Designing an antibody Fv against an Acidobacteriota acyl-CoA thioesterase

This site on an acyl-CoA thioesterase from Acidobacteriota posed a mixed chemical problem. Its helices and loops placed arginines and carboxylates beside small nonpolar patches and exposed backbone, so a binder had to cover the greasy parts without stranding polar groups. All structures and outcomes here were computed, not measured.

The target sequence was: MAQTTESRFRVRYAETDQMGMAYYANYLVWMEVGRSDYCRECGFSYGDLERNEQAFLTVAEASCRYLTAARYDDEILVETGITRLSRRVVEFSYKIKKGPALLAEGRTVHVVIGPNGKPRSMPNRYFELLKATGH

The starting Fv was: VH: QVQLVQSGAEVKKPGASVKVSCKAFGYTFTDHQIHWVRQAPGQGLEWVGWINPNSGGTNYAQKFQGRVTMTRDTSISTAYMELSRLRSDDTAVYYCARFIEFLRAIDIWGQGTMVTVSS VL: DIQMTQSPSSVSASVGDRVTIACRASESVLLLLNWYQQRPGKAPQLLIYAAKFLQSGVPSRFSGSGSGTDFTLTINSLQPEDFATYYCQQVRREPYTFGGGTKLEIK

Computed backbone of the complex, before any changes:
Amino acid sequence: MAQTTESRFRVRYAETDQMGMAYYANYLVWMEVGRSDYCRECGFSYGDLERNEQAFLTVAEASCRYLTAARYDDEILVETGITRLSRRVVEFSYKIKKGPALLAEGRTVHVVIGPNGKPRSMPNRYFELLKATGH
Amino acid sequence: QVQLVQSGAEVKKPGASVKVSCKAFGYTFTDHQIHWVRQAPGQGLEWVGWINPNSGGTNYAQKFQGRVTMTRDTSISTAYMELSRLRSDDTAVYYCARFIEFLRAIDIWGQGTMVTVSS
Amino acid sequence: DIQMTQSPSSVSASVGDRVTIACRASESVLLLLNWYQQRPGKAPQLLIYAAKFLQSGVPSRFSGSGSGTDFTLTINSLQPEDFATYYCQQVRREPYTFGGGTKLEIK
Repeated sequence: MAQTTESRFRVRYAETDQMGMAYYANYLVWMEVGRSDYCRECGFSYGDLERNEQAFLTVAEASCRYLTAARYDDEILVETGITRLSRRVVEFSYKIKKGPALLAEGRTVHVVIGPNGKPRSMPNRYFELLKATGH
Repeated sequence: QVQLVQSGAEVKKPGASVKVSCKAFGYTFTDHQIHWVRQAPGQGLEWVGWINPNSGGTNYAQKFQGRVTMTRDTSISTAYMELSRLRSDDTAVYYCARFIEFLRAIDIWGQGTMVTVSS
Repeated sequence: DIQMTQSPSSVSASVGDRVTIACRASESVLLLLNWYQQRPGKAPQLLIYAAKFLQSGVPSRFSGSGSGTDFTLTINSLQPEDFATYYCQQVRREPYTFGGGTKLEIK
């Protein structure tokens, strides 16, 4: 997939532990910011998909490889892209950076479900919007 | 029936201001952005900016920064666009339009308001 | 700002013809492009959103294609009511710029 989306924010005090380092689980929250921004740049929000189509992207798999710690008030850049897309599955990749330094790499796999929790196909317009991000 | 009804035509002198109103009917006014688009006589469409009627937030094309102000009154489902320091090249039909965020498209246009700026 | 270029600026065609109108963006707009029809003296109307999806109530003889920078509006079997000016609009990045328009005239 060709498109990447950049999301920028500062590490908040509430996200850090007593050693001043971002607690590892917050990297997953940062990845969510990244993929939400990615979808908005593609032309939709999660809320619109859920409200208008009764379709939900539920996380089936998440991973993060931690390379260097983030600290309170660091300016974080999350670069988000799609690595796999089908009508039932969306896989995102993430690079979490501070300036030129790579702090972490992440990956999430999402399955499309309906309100009853059963698998379903991505609604066609949303699939096409995501598909247009690649060649 | 969903519609946007705009105020009537205006004739102004250079340097004056104009305020165009846009009243929404048949839908929940606060659910959708109102975009403003103008069209000079015989010319194409030019995007001016938008207002979010729920929050009051706005965004304007750089060309209009400092001269345009968009507001709304949710109690009467009405959006406003005010353009100040008018010039003759501001002569145009000004449209308000409902922008559907989940489509990223304008689906309903007002009838347009002709603003003529002449010396 | 993303510049949108339409071609041709005008086209003459006969009822029943197939007409193709092009729109090019100065940078990728993904699928985030709309088509509008403006009949003389009227406000524009939405034909197509997200490059290829037909708005409710629009006749099936209208279709859209393309992604990225190059987009096409096609009218199959031109009808007299299709005499109008057609505009593309990108909605990827503000300002949401329009193309210069293509005037469709009937021979």

H: and L: mark the binder's heavy and light chains, and unprefixed residues belong to the target. Numbering runs sequentially along each chain. Each candidate was compared with its parent, the best design up to that point.

The first candidate carried H:L103F in CDR-H3. Once this change was made, the binder was predicted to grip far more loosely than the parent. Leucine had only grazed R125, and the phenylalanine version could not be placed reliably. The ring may have lacked room in this setting, but that faint contact did not explain so large a loss.

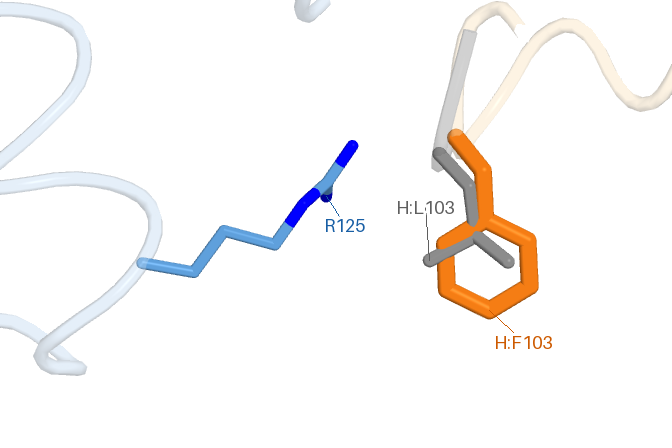
H:L103F beside R125, with the old side chain in gray, the new one in orange and the target in blue. Each close-up shows one of several predicted models, with close polar atoms joined by dashes; the description keeps to bonds found in a majority of the models.

When L:L30I, L:L31T and L:K52Y were introduced together, predicted binding weakened sharply. In the parent, both leucines had rested against A132, L:L31 had also covered E128 and L129, and L:K52 had formed a salt bridge with E128. No dependable pose emerged. Giving up both a charge pair and nonpolar surface was a plausible cause, though no single change could be blamed.

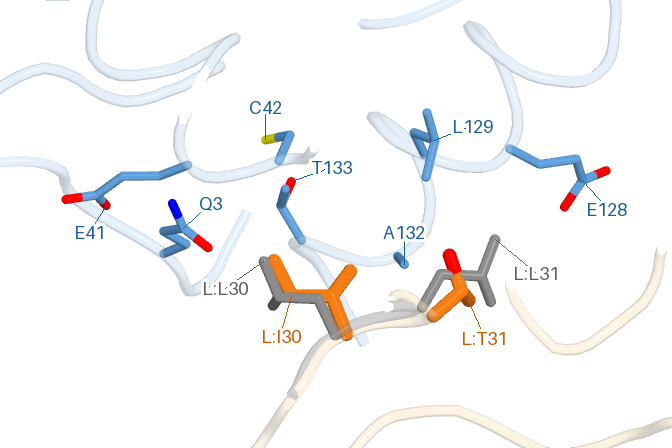
L:L30I and L:L31T laid onto the parent's pose, near E128, L129 and A132.

Bearing L:L31Y alone, the binder was expected to bind much less strongly. Leucine had fitted against E128, L129 and A132 on one helix, whereas tyrosine left the docking uncertain. That patch probably suited a compact aliphatic group better than a long ring with a polar tip.

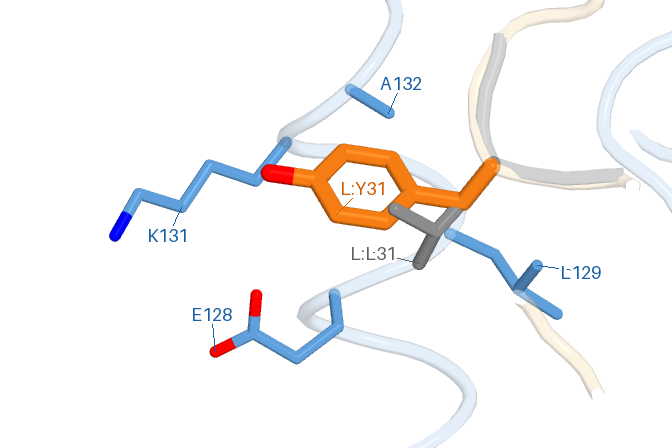
L:L31Y overlaid on the parent's pose, with E128, L129, K131 and A132.

Next came H:F102N in CDR-H3, whose computed binding was stronger than the parent's. Phenylalanine had leaned on D48 and N52, with a backbone hydrogen bond to R125. Asparagine kept that bond and the D48 contact while adding hydrogen bonds to N52, R125 and Y126. An amide can both donate and accept, which likely suited these polar neighbors better than a phenyl ring. This candidate became the parent.

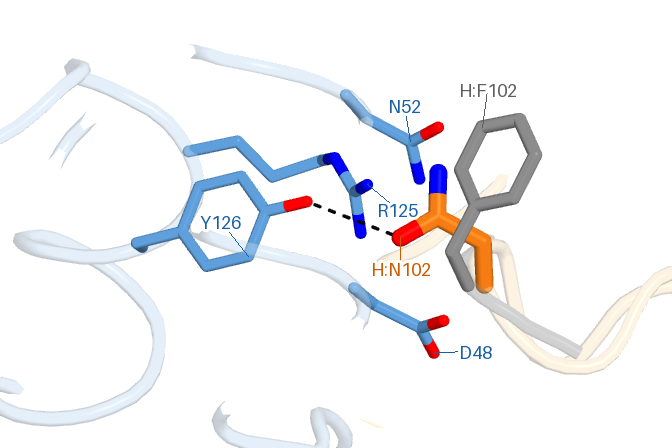
H:F102N among D48, N52, R125 and Y126.

Once H:N102S, H:R104Q and L:F53Y were made, the modelled grip was far looser, with no trustworthy pose. The changes replaced the hydrogen-bonding asparagine, an arginine that had bonded to the R40 backbone and lain against G43, and a phenyl ring resting on R125 and E128. Any of the three could have contributed.

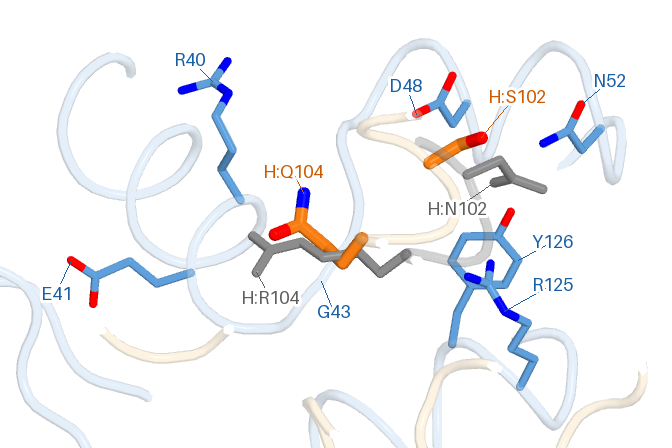
H:N102S and H:R104Q, with R40, G43, D48, N52, R125 and Y126.

With H:N102Q introduced, predicted binding weakened. Glutamine touched N52 and retained the backbone bond to R125, but lost the D48 contact and the other hydrogen bonds to N52, R125 and Y126. The functional group was the same, so one extra methylene apparently put it out of register.

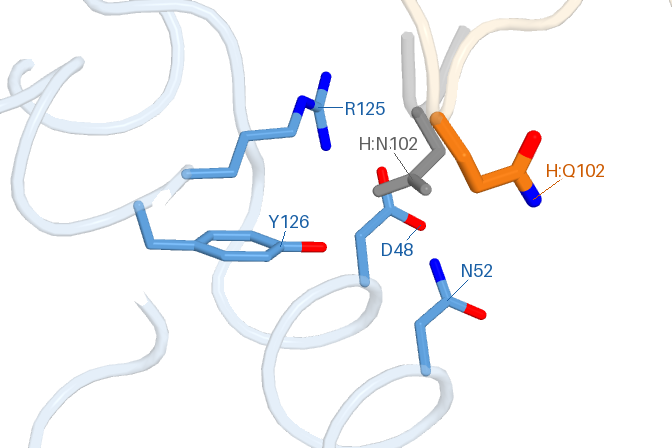
H:N102Q alongside D48, N52, R125 and Y126.

Bearing L:F53I in CDR-L2, the binder was predicted to bind much less strongly. Phenylalanine had lain across R125 and E128, and isoleucine gave no settled arrangement. A flat ring can cover the long side chains of charged residues, so shape may have mattered beyond simple hydrophobicity.

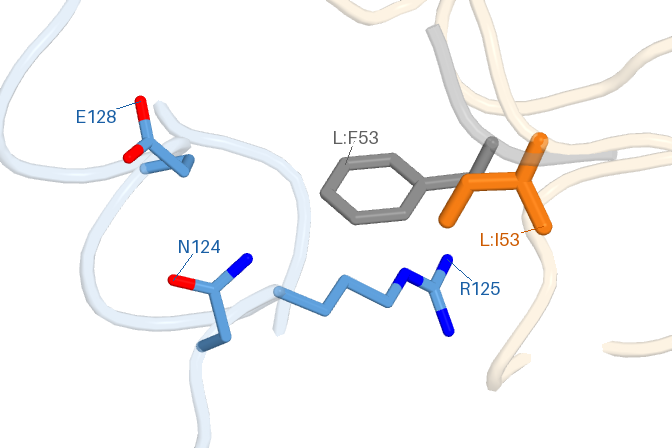
L:F53I near N124, R125 and E128.

For the L:V29I candidate, computed binding was on par with the parent's. Neither residue at this CDR-L1 position made lasting contact with the target, consistent with the neutral result. Valine stayed.

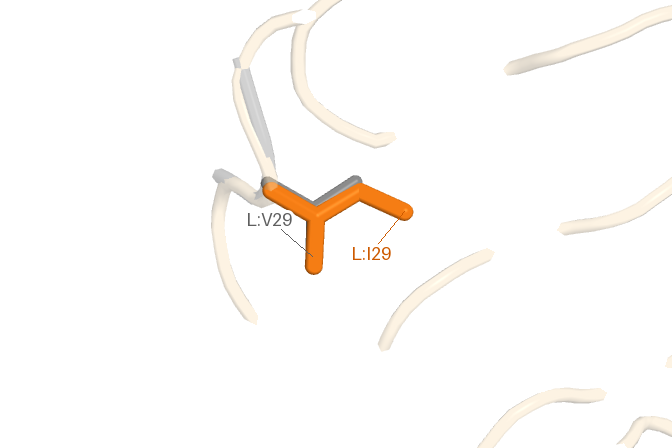
L:V29I, with no target residue near enough to be drawn.

Once H:I34M, H:A105P and L:L30Y were made, the binder was expected to grip more tightly. L:Y30 reached Q3 and T133, where leucine had touched A132. Neither heavy-chain position, in CDR-H1 and CDR-H3 respectively, contacted the target steadily before or after. Even so, H:L103 gained a backbone-to-backbone hydrogen bond with G43 and settled against R125 and Y126. H:N102 lost its bond to N52 and its backbone bond to R125, and L:Y49 stopped packing against R125. Proline may have reshaped the loop, or tyrosine may have shifted the docking, but their effects were not separated. All three changes were carried forward.

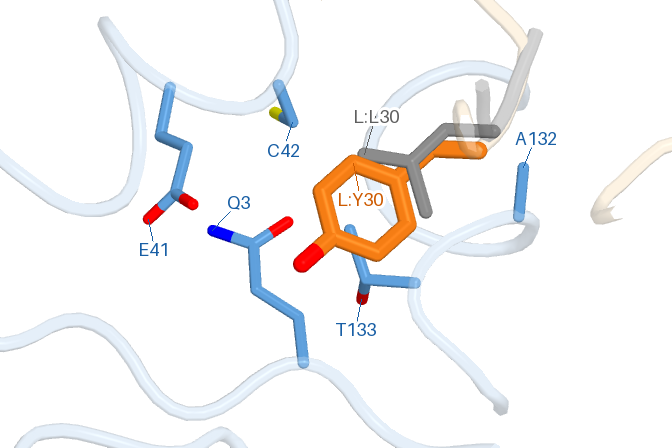
L:L30Y with Q3, E41, C42, A132 and T133.

When H:N102T, L:Y49F and L:F53L were introduced, predicted binding fell steeply. In the new parent, H:N102 had touched D48 and bonded to Y126, the framework residue L:Y49 had hydrogen-bonded to R125, and L:F53 had covered R125 and E128. The candidate gave up an amide, a phenolic hydroxyl and a ring at once, and without a credible pose their costs could not be disentangled.

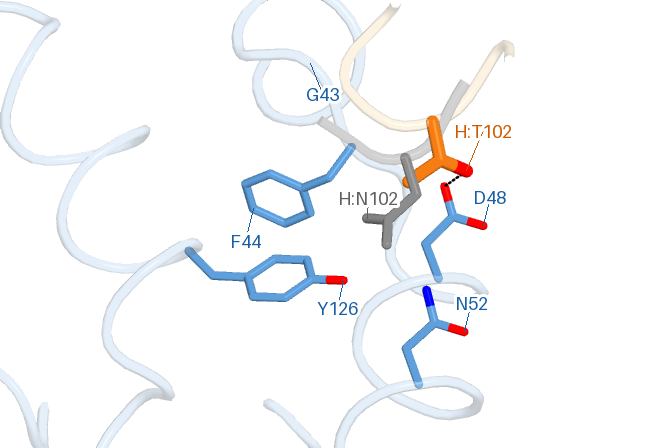
H:N102T amid G43, F44, D48, N52 and Y126.

Bearing H:R104S, the binder bound far less strongly in the prediction. Arginine had reached along G43 to hydrogen-bond with the R40 backbone, while the serine version found no convincing placement. Serine was presumably too short to span that distance.

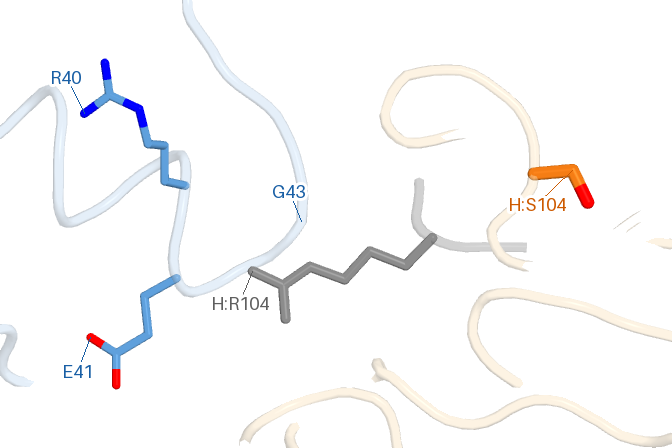
H:R104S superimposed on the parent's pose, beside R40, E41 and G43.

The next candidate was L:F53Q, and its modelled binding was much weaker than the parent's. With the ring over R125 and E128 gone, the complex was again poorly defined. A polar replacement had now failed as an aliphatic one had, supporting a role for the aromatic face.

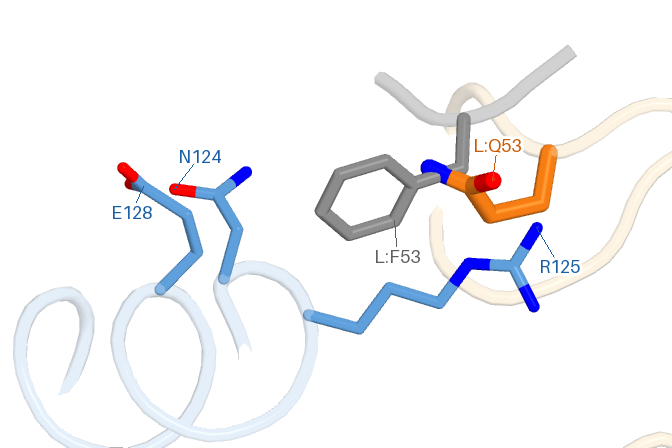
L:F53Q next to N124, R125 and E128.

Once H:N102Q, H:L103F and L:Y30R were made, the predicted grip was far looser, and no reliable pose remained. The changes affected the bond to Y126, the leucine's packing against R125, Y126 and L129, and the tyrosine's contacts with Q3 and T133. Glutamine had already hurt in an earlier parent, but this combination could not assign responsibility.

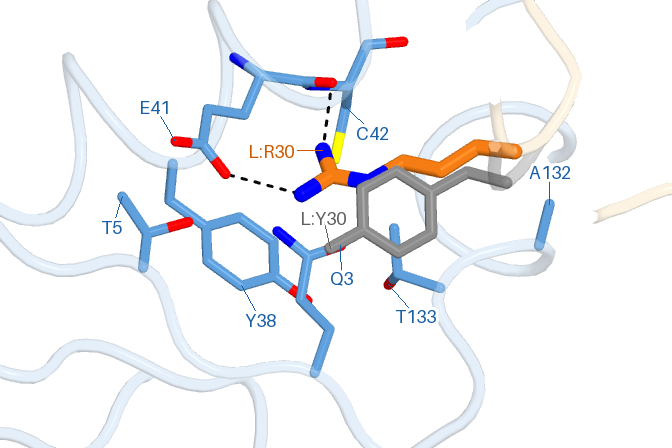
L:Y30R near Q3, E41, C42, A132 and T133.

When H:L103F was introduced by itself, predicted binding improved. Phenylalanine kept the leucine's backbone bond with G43 and its contacts with R125, Y126 and L129, so the larger side chain probably filled the same patch more fully. The identical change had been very damaging in the starting design, where this position hardly reached the target. The intervening changes had apparently seated the loop where a ring could be useful. This candidate became the parent.

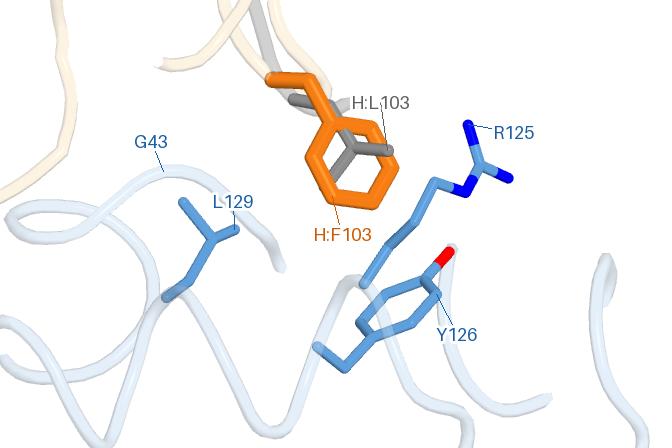
H:L103F with G43, R125, Y126 and L129.

Bearing L:Y49W, the binder was expected to bind less strongly. Tyrosine had hydrogen-bonded to R125, whereas tryptophan merely lay against it. Indole lacks an oxygen to accept a bond from arginine, which could account for the loss.

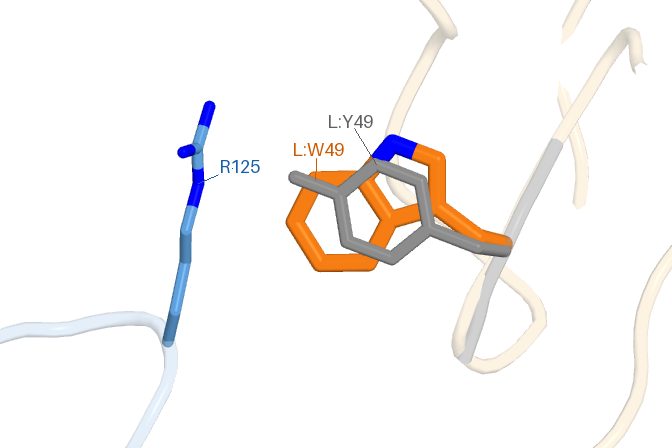
L:Y49W beside R125.

For the candidate combining H:N102P, H:P105R and L:E94D, computed binding was weaker than the parent's. H:P102 touched F44 and D48 but lacked the asparagine's hydrogen bond to Y126. The other two positions made no persistent target contact in either form. The missing bond or an altered loop shape might have been responsible.

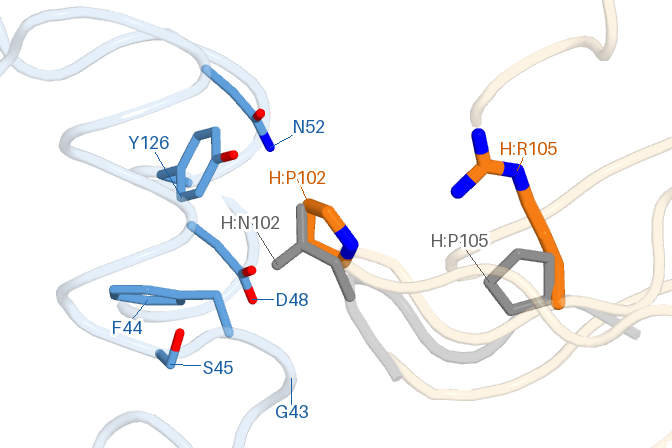
H:N102P and H:P105R, with F44, D48, N52 and Y126.

The best design overall carried H:I34M, H:F102N, H:L103F, H:A105P and L:L30Y. It was predicted to bind far better than the start, with a confidently modelled interface.

Its sequence was: VH: QVQLVQSGAEVKKPGASVKVSCKAFGYTFTDHQMHWVRQAPGQGLEWVGWINPNSGGTNYAQKFQGRVTMTRDTSISTAYMELSRLRSDDTAVYYCARFIENFRPIDIWGQGTMVTVSS VL: DIQMTQSPSSVSASVGDRVTIACRASESVYLLLNWYQQRPGKAPQLLIYAAKFLQSGVPSRFSGSGSGTDFTLTINSLQPEDFATYYCQQVRREPYTFGGGTKLEIK

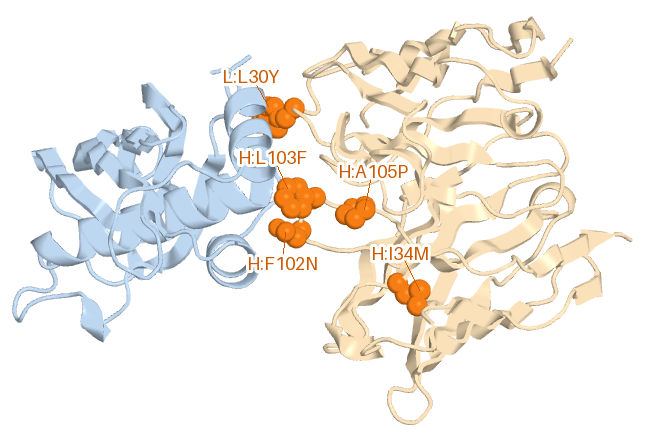
The final complex, with the target in pale blue, the binder in pale orange and the changed side chains as orange spheres.

In CDR-H3, the predictions favored a short amide at H:102 against D48 and Y126, and a long arginine at H:104 bonding to the backbone of R40 and E41. Between them, they favored phenylalanine at H:103 over R125, Y126 and L129, but only in a background where its backbone already met G43.

On the light chain, the favored design placed L:Y30 against Q3 and A132, L:L31 against E128, L129 and A132, and L:L32 against C42. It met the charged helix with a hydrogen bond from L:Y49 to R125, a salt bridge from L:K52 to E128, and the L:F53 ring across both. Of these, L:30, L:32 and L:52 were never tested alone. The predictions argued against lengthening the H:102 amide, shortening H:104, putting tyrosine at L:31, or removing the L:49 hydroxyl or the L:53 ring.